# Editing a nanobody against a DUF3842 family protein

The target was a DUF3842 family protein from Desulfotomaculaceae, possibly a single domain of it. The binding site combined a helical face, a short loop and neighboring strands.

Target sequence: MRIAVVDGQGGGIGKHITEKLRREFPEDVEFLALGTNALATSVMLRAGANEGVTGENAVLYNAGRVDLIVGPISILFPKEIFARF

Starting nanobody (VHH) sequence: DVQLVESGGGLVNPGGSLRLSCAASGRTSSRYAMGWFRQAPGKEREFVVAINSDGIRIDAVSLEGRFTISRDNAKNTVYLQINSLRPEDTAVYYCASTDSGGAYVSRLDRRFGYWGQGTLVTVSS

The predicted pose of the binder on its target:
């Protein structure tokens, strides 16, 4: 199972989500940090994400290639990412 | 024919420092995520540190930032600086490169398709 965590700005919401997901899901769940900028990606990686990629196009590309996407409504809702789930 | 060749391993005293090198050929290392893994005797291989094309770094949390990755693009070479060496750092250290390039980075060994032969670091106890 592969979960993408999406965030921008300073990655604060993404950090919190990643920490909670790591506590709730065991080792067999992979977390992909999808940052709209490099800082957000780095923050989520430090919080325990297994992989990371940066950029709005990378976010859109990876949205169809994970089992679940989690992140702030402001990032998910205005993009086609939410519509795919 | 991607080749990764590690060097710089050896015997060091506790508290010392060591810099490992990874010379790449067959690809431009700065276009991919490059990483370091290690395998201590009797243990599974573990992630140490990686860096992607944008300079984003990912560390093993348990290593307390004692391991720093850097890159010399002119030499197509990646380095691992190891500080405050401890006996438990004794291991074979492997350089690796991901299958994917660009702004991608991973700590998952299965995402690295290219591996060096390893260089042994021994910390006396």
């Amino acid at each position: 199972m592969r979960i993408a965590v999406v965030d921008g700005q300073g990655g604060g919401i993404g950090k919190h989500i990643t920490e909670k997901l790591r506590r709730e899901f065991p080792e067999d769940v992979e977390f992909l940090a999808l940052g709209t900028n490099a800082l957000a990606t780095s923050v989520m990686l430090r919080a325990g994400a297994n992989e990371g990629v940066t950029g709005e196009n990378a976010v859109l590309y990876n949205a169809g290639r994970v089992d679940l996407i989690v992140g702030p409504i402001s990032i998910l809702f205005p993009k086609e990412i939410f519509a795919r789930f | 024919d991607v080749q990764l060749v590690e060097s710089g391993g050896g015997l060091v005293n506790p508290g010392g420092s060591l810099r490992l090198s990874c010379a790449a050929s067959g690809r431009t290392s700065s276009r991919y995520a490059m990483g370091w893994f290690r395998q201590a005797p009797g243990k599974e291989r573990e992630f140490v540190v990686a860096i992607n094309s944008d300079g984003i770094r990912i560390d093993a949390v348990s290593l307390e930032g004692r391991f720093t990755i850097s890159r010399d693009n002119a030499k197509n070479t990646v380095y691992l600086q190891i500080n405050s060496l401890r006996p438990e750092d004794t291991a074979v250290y492997y350089c690796a490169s991901t299958d994917s390039g660009g702004a991608y980075v991973s700590r998952l060994d299965r995402r690295f398709g290219y591996w060096g032969q390893g260089t042994l670091v021994t910390v006396s106890s």

Every structure and effect described here was computed rather than measured. Numbering runs sequentially along each chain, not by an antibody scheme. Among the residues named, those numbered up to 54 belong to the target and those from 56 onward to the binder.

At the start, the binder's CDR2 rested on target helix residues A38 and L45, while CDR3 ran along target N50 to G52 and reached a charged patch formed by R2, E30 and E51. Each mutant was built on and compared with the baseline, the best design up to that point.

## Mutant 1: A103L/R111K

In CDR3, A103 only grazed target G52, V53 and T54, while R111 formed salt bridges with target E30 and E51, close to the like charge of R2. The short version for A103L/R111K was likely worse binding. The mutant could not be placed reliably. Lysine keeps the charge but may have spanned the carboxylates less well than arginine, although the bulkier leucine could also have been responsible.

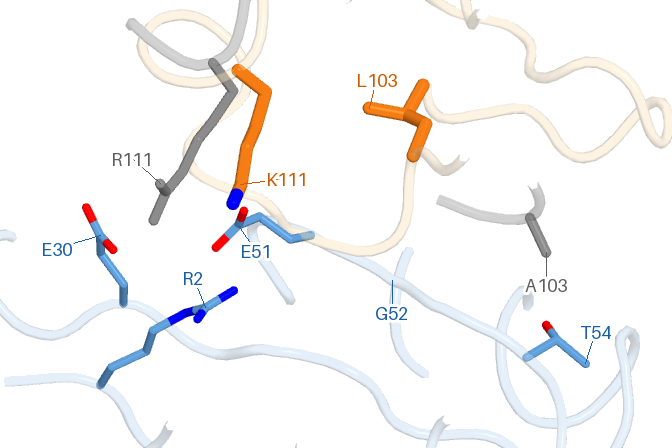
A103L/R111K is overlaid on the baseline pose, with old side chains in gray, new ones in orange, and target R2, E30, E51, G52 and T54 in blue. Each close-up shows one of several predicted models, with close polar atoms joined by dashes; the text goes by what most predictions agree on, which may be fewer bonds.

## Mutant 2: I58L/S106A

I58 in CDR2 leaned on target L45, and S106 in CDR3 sat against target E51. I58L/S106A was predicted to render the binder far less potent at binding the target. No dependable complex emerged. Moving the branch point at 58 or removing the hydroxyl at 106 might each have spoiled a close fit.

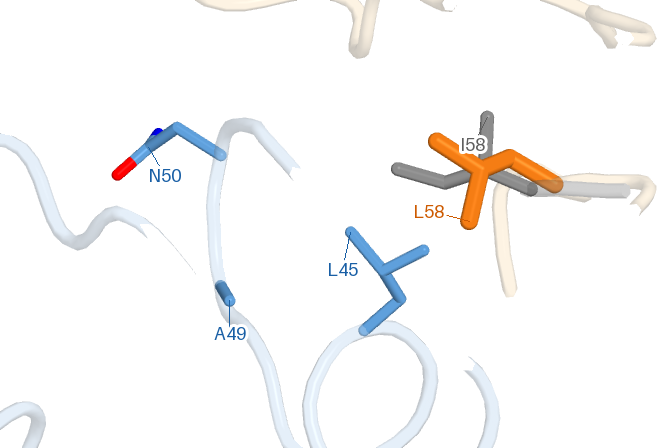
I58L is overlaid on the baseline pose beside target L45, A49 and N50.

## Mutant 3: Y104F/R111K

Y104 in CDR3 lay against target E51 and hydrogen-bonded to it, while R111 paired with both E30 and E51. Against the baseline, the predicted binding outcome for Y104F/R111K was a loss. The new contacts were uncertain. Both edits altered partners of E51, so weaker polar bonding there was plausible, though neither edit could be singled out.

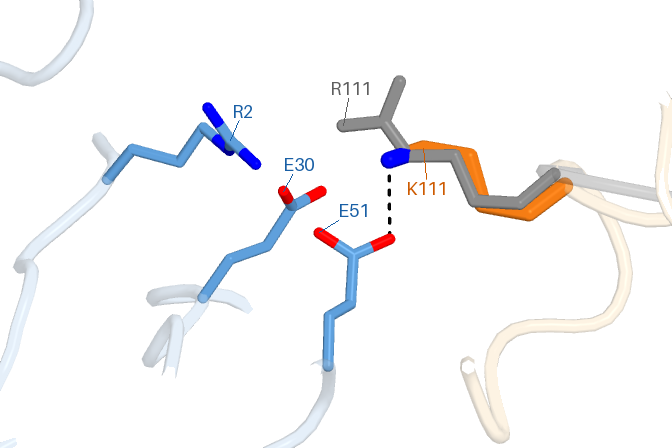
R111K is shown with target R2, E30 and E51.

## Mutant 4: I56L/Y104I

I56 in CDR2 touched target A38, and Y104 met target E51 through packing and a hydrogen bond. With I56L/Y104I, the modelled binder appeared to bind more tightly, and this became the baseline.

L56 now rested on target T41 and L45, and I104 on E51 and V53. Elsewhere, binder S106 gained a hydrogen bond to E51, and binder R110 came near the like charge of target R2. The tyrosine's hydrogen bond was evidently dispensable in this combination. Better nonpolar packing on the helix, the strand or both may have outweighed it.

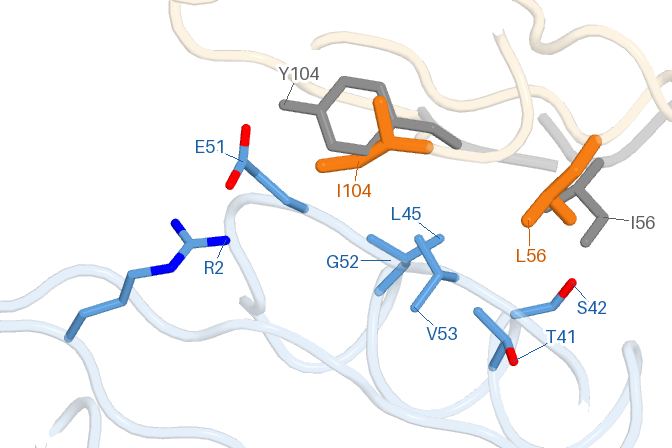
I56L/Y104I is shown with target T41, S42, L45, E51, G52 and V53.

## Mutant 5: R111Y

In the new baseline, R111 lay along target E51 and formed a salt bridge with it, still near target R2. For R111Y, the short version was likely much worse binding. The prediction gave no trustworthy arrangement. A neutral ring would ease repulsion from R2, but losing the salt bridge probably cost more.

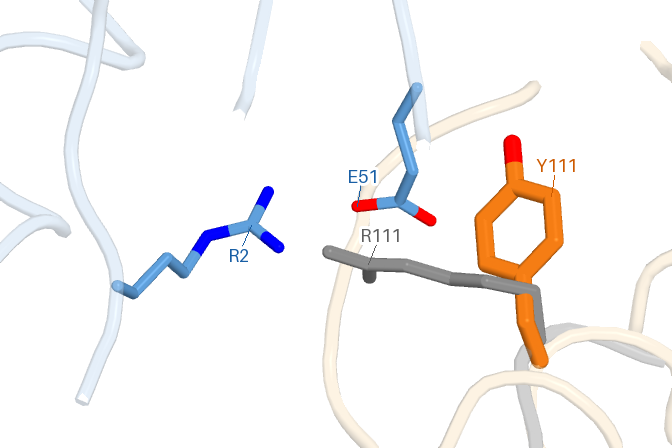
R111Y is overlaid on the baseline pose near target R2 and E51.

## Mutant 6: I104Y/S106N

I104 contacted target E51 and V53, and S106 hydrogen-bonded to E51. I104Y/S106N left the binder far less potent in predicted binding, with no well-defined position on the target. Restoring tyrosine may have undone useful aliphatic packing, and asparagine may have been too long for the serine's place.

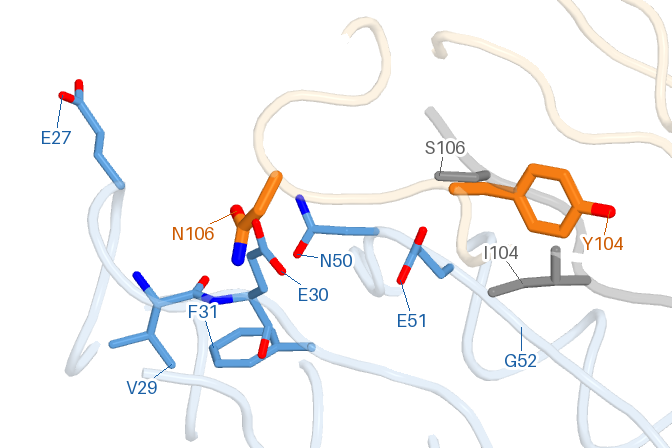
I104Y/S106N is overlaid on the baseline pose near target E30, F31, N50, E51 and G52.

## Mutant 7: R111L

R111 offered target E51 both a packing surface and an opposite charge. The computed outcome for R111L was a large loss of binding relative to the baseline. Its interface could not be read reliably. Leucine supplies only nonpolar surface, which suggested that packing alone was insufficient here.

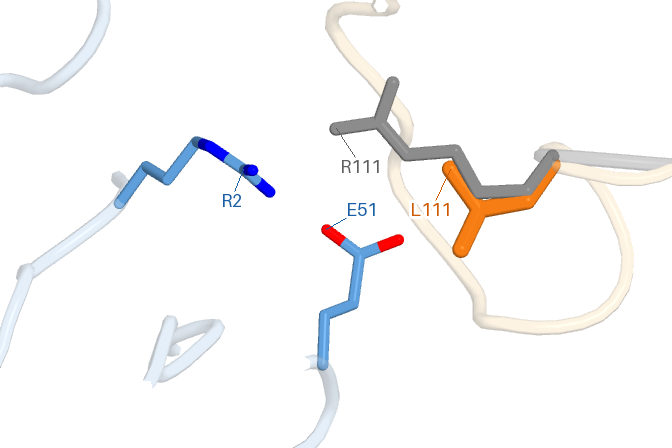
R111L is overlaid on the baseline pose beside target R2 and E51.

## Mutant 8: I104D

I104 lay across target E51 and V53. With I104D, the binder appeared in the prediction to bind far less tightly, and its placement was unresolved. Aspartate would put a negative charge beside E51 while withdrawing hydrophobic cover from V53, and both effects probably hurt.

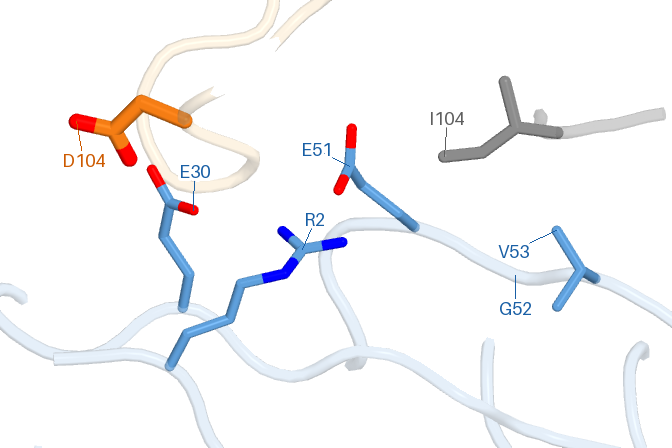
I104D is overlaid on the baseline pose with target R2, E30, E51, G52 and V53.

## Mutant 9: R107K

R107 in CDR3 hydrogen-bonded to the backbone of target L45 and A49, and its own backbone paired with that of N50. In short, R107K likely meant better binding, and it was carried forward.

K107 kept those bonds and also packed against N50, while framework residue V61 gained contact with target R46. Exposed carbonyls at the end of a helix welcome a positive group, and lysine's compact ammonium may have fitted there more easily than the broad guanidinium.

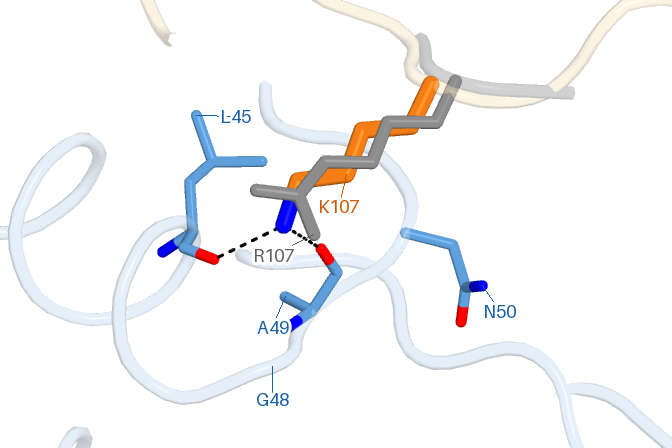
R107K is shown with target L45, G48, A49 and N50.

## Mutant 10: R110K/R111H

In CDR3, R110 formed a salt bridge with target E30 and R111 with target E51, both near target R2. Compared with the baseline, R110K/R111H brought a large predicted loss of binding. No contacts could be assigned with confidence. Histidine is shorter than arginine and mostly neutral, so it probably served E51 poorly, though the lysine may have contributed too.

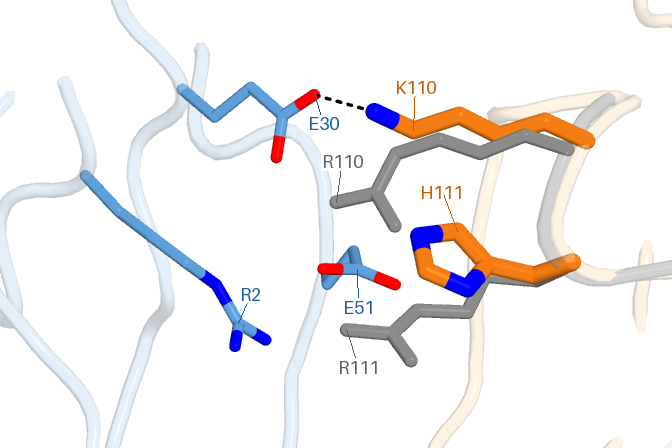
R110K/R111H is shown with target R2, E30 and E51.

## Mutant 11: A103M/R111I

A103 brushed target G52 and V53, and R111 held its ion pair with target E51. With A103M/R111I, the modelled binder appeared to bind much less tightly and found no convincing orientation. Losing the charge at 111 could have sufficed, as the single edits there suggested, so the effect of methionine remained unknown.

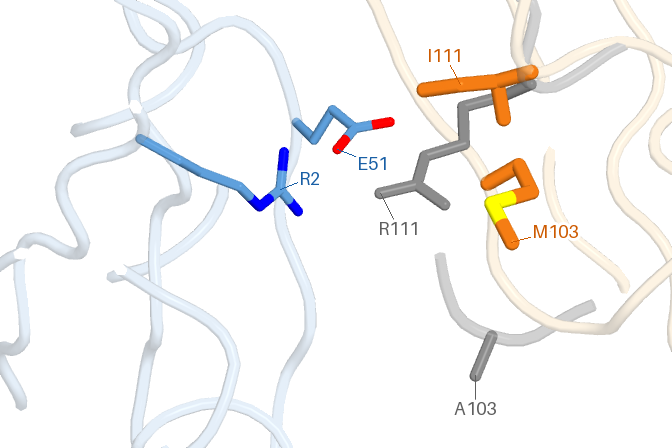
A103M/R111I is overlaid on the baseline pose with target R2 and E51.

## Mutant 12: L56A/S106G

By this stage L56 only skimmed target A38, T41 and S42, whereas S106 still packed against target E51 and hydrogen-bonded to it. The short version for L56A/S106G was likely far worse binding. The geometry of the complex was uncertain. Glycine removes the hydroxyl and may have loosened CDR3, while alanine may have fallen short of the helix.

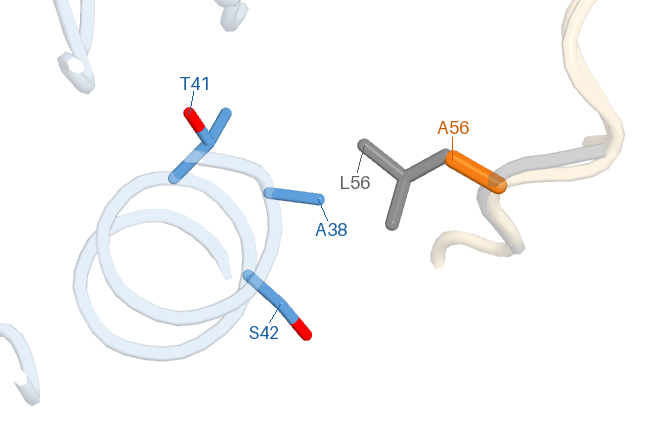
L56A is overlaid on the baseline pose beside target A38, T41 and S42.

## Mutant 13: S106T

S106 sat against target E51 and hydrogen-bonded to it. S106T, which keeps a hydroxyl and adds a methyl group, was predicted to render the binder far less potent at binding. There was no reliable structure to inspect, but the result suggested that a hydroxyl was not enough. The branch may have crowded the interface or turned the hydroxyl away from E51.

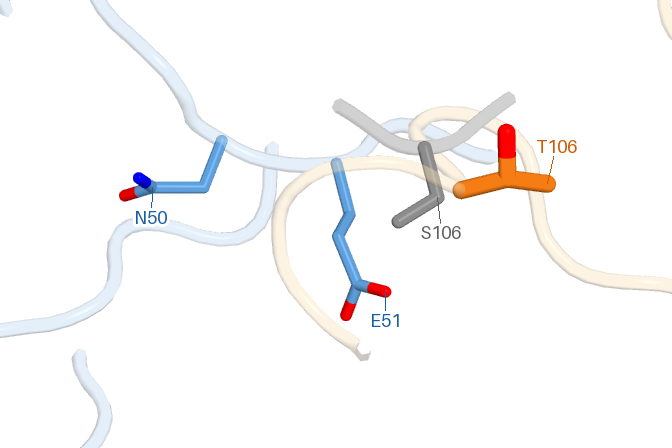
S106T is overlaid on the baseline pose next to target N50 and E51.

## Mutant 14: L56R/S106N

L56 made glancing contact with target A38, T41 and S42, and S106 was bonded to target E51. Against the baseline, the computed binding outcome for L56R/S106N was a heavy loss. The binder's position was poorly defined. Extra bulk at 106 was again a plausible cause, although a long, charged side chain at 56 might also have suited the helix badly.

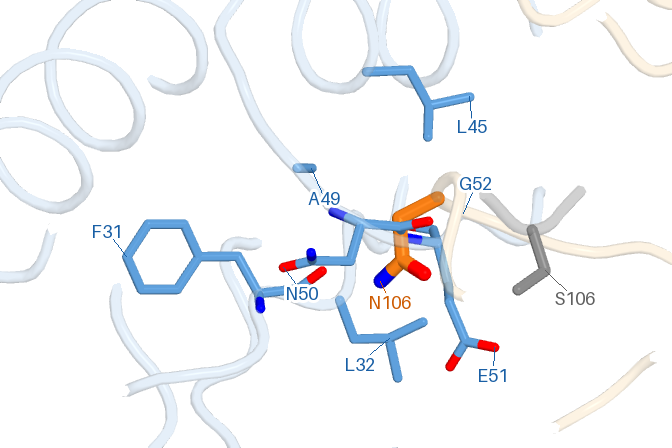
S106N is overlaid on the baseline pose among target F31, L32, N50, E51 and G52.

## Mutant 15: L108P

L108 in CDR3 nestled against target E30, N50 and E51. With L108P, the binder was expected to bind far less tightly, and no credible complex was obtained. Proline has less reach and restricts the backbone, so it may have both removed packing and distorted the loop.

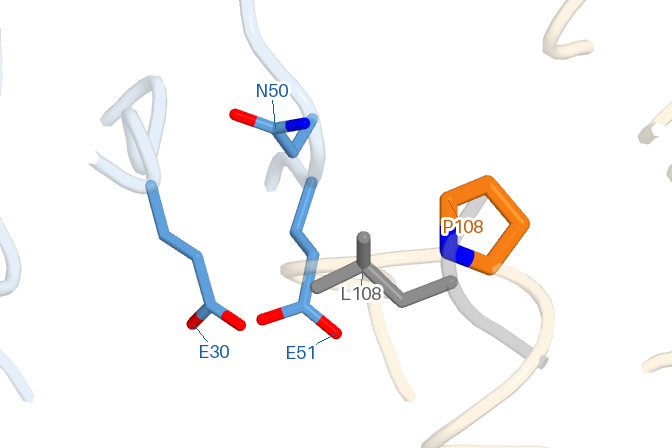
L108P is overlaid on the baseline pose with target E30, N50 and E51.

## Mutant 16: S106N/K107N

S106 engaged target E51, while K107 bonded to the backbone of target L45, A49 and N50 and lay against N50. Put briefly, S106N/K107N likely meant much worse binding. The new contacts could not be established. Asparagine at 107 lacks lysine's length and charge, which may have mattered, but the other mutants carrying S106N had also fared badly without that edit.

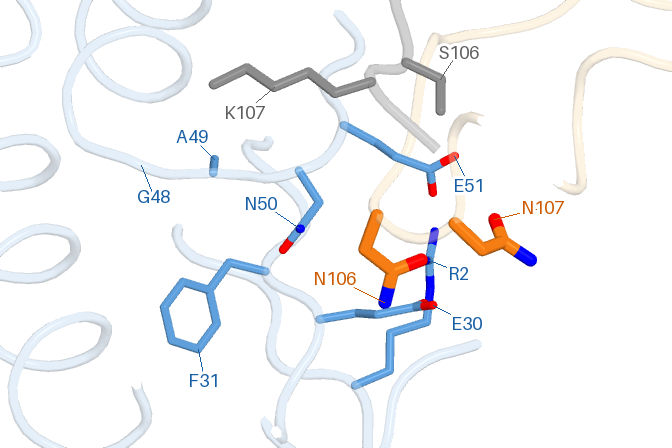
S106N/K107N is overlaid on the baseline pose near target G48, A49, N50 and E51.

## Mutant 17: I58V/I104L

I58 rested on target L45 and R46, and I104 on target E51 and V53. I58V/I104L was predicted to render the binder more potent at binding the target, and it became the baseline.

V58 kept the contact with L45 but no longer packed against R46, and L104 had the same partners as before. These contacts did not explain the gain. A subtle improvement in shape at either position was possible.

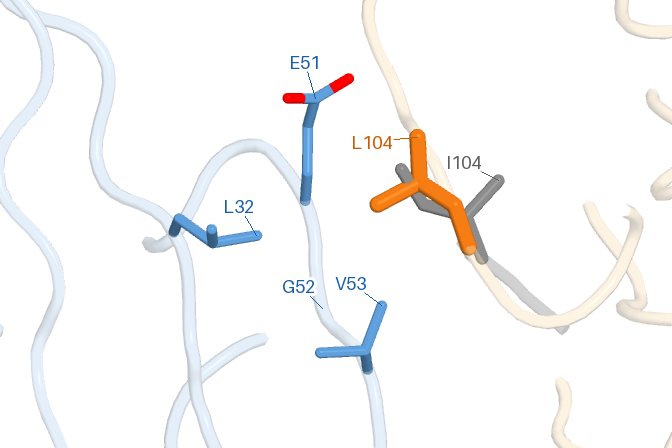
I104L is shown with target L32, E51, G52 and V53.

## Mutant 18: V58L/A103S

V58 sat on target L45, and A103 lay at the fringe of target G52 and V53. The predicted outcome for V58L/A103S was a large loss of binding from the baseline, with no secure placement. Both mutants with leucine at 58 had done poorly, hinting at a preference for a beta-branched side chain, but each also carried another edit.

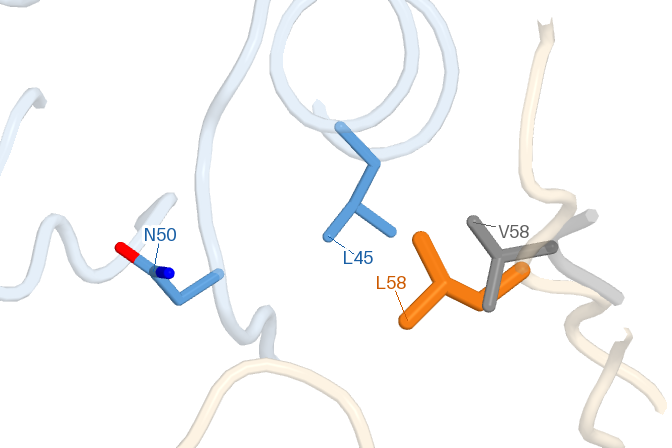
V58L is overlaid on the baseline pose beside target L45 and N50.

## The final design

The best design was mutant 17, which differed from the start by I56L/I58V/Y104L/R107K. It was predicted to bind far better than the starting nanobody, although confidence in its interface was only moderate.

Final sequence: DVQLVESGGGLVNPGGSLRLSCAASGRTSSRYAMGWFRQAPGKEREFVVAINSDGLRVDAVSLEGRFTISRDNAKNTVYLQINSLRPEDTAVYYCASTDSGGALVSKLDRRFGYWGQGTLVTVSS

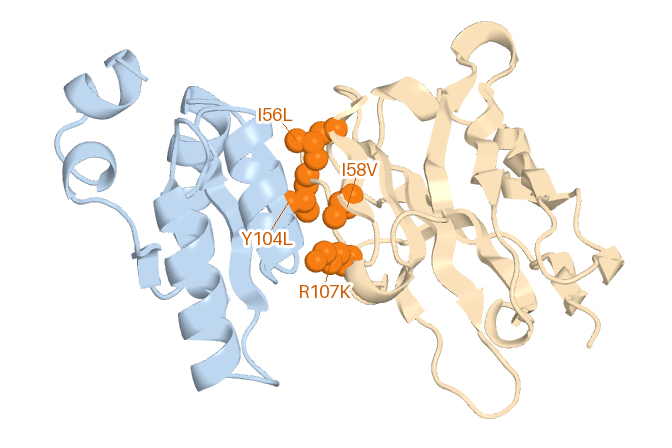
The whole final complex is shown with the target in pale blue, the binder in pale orange and the side chains that differ from the start as orange spheres.

## What this target wants from a binder

The predictions favored a CDR3 laid along the target's loop and strand, with binder V105 and K107 pairing backbone to backbone with target G52 and N50. Lysine was preferred to arginine at 107, where it reached the backbone of target L45 and A49.

Target E51 was the hub, surrounded by an aliphatic side chain at binder 104 that also covered target V53, a small hydrogen-bonding serine at 106, leucine at 108 and a salt-bridging arginine at 111. Binder R110 paired with target E30, and both arginines were accommodated despite the nearby target R2.

On the helix, the favored design used modest hydrophobic side chains, with binder L56 on target A38 and T41, V58 on L45, and V61 on R46. Binder D59 added a salt bridge to R46. The preferences at 56 and 58, like that for leucine at 104, rested on paired edits and were less certain.

The predictions argued most clearly against tyrosine or leucine at 111, aspartate at 104, threonine at 106 and proline at 108, each tested alone. Every other replacement of R111 or S106, every replacement of A103, and leucine at 58 also accompanied losses, though only alongside other edits. Overall, they favored refining the hydrophobic shapes while preserving the backbone pairing and the serine and arginine beside target E51.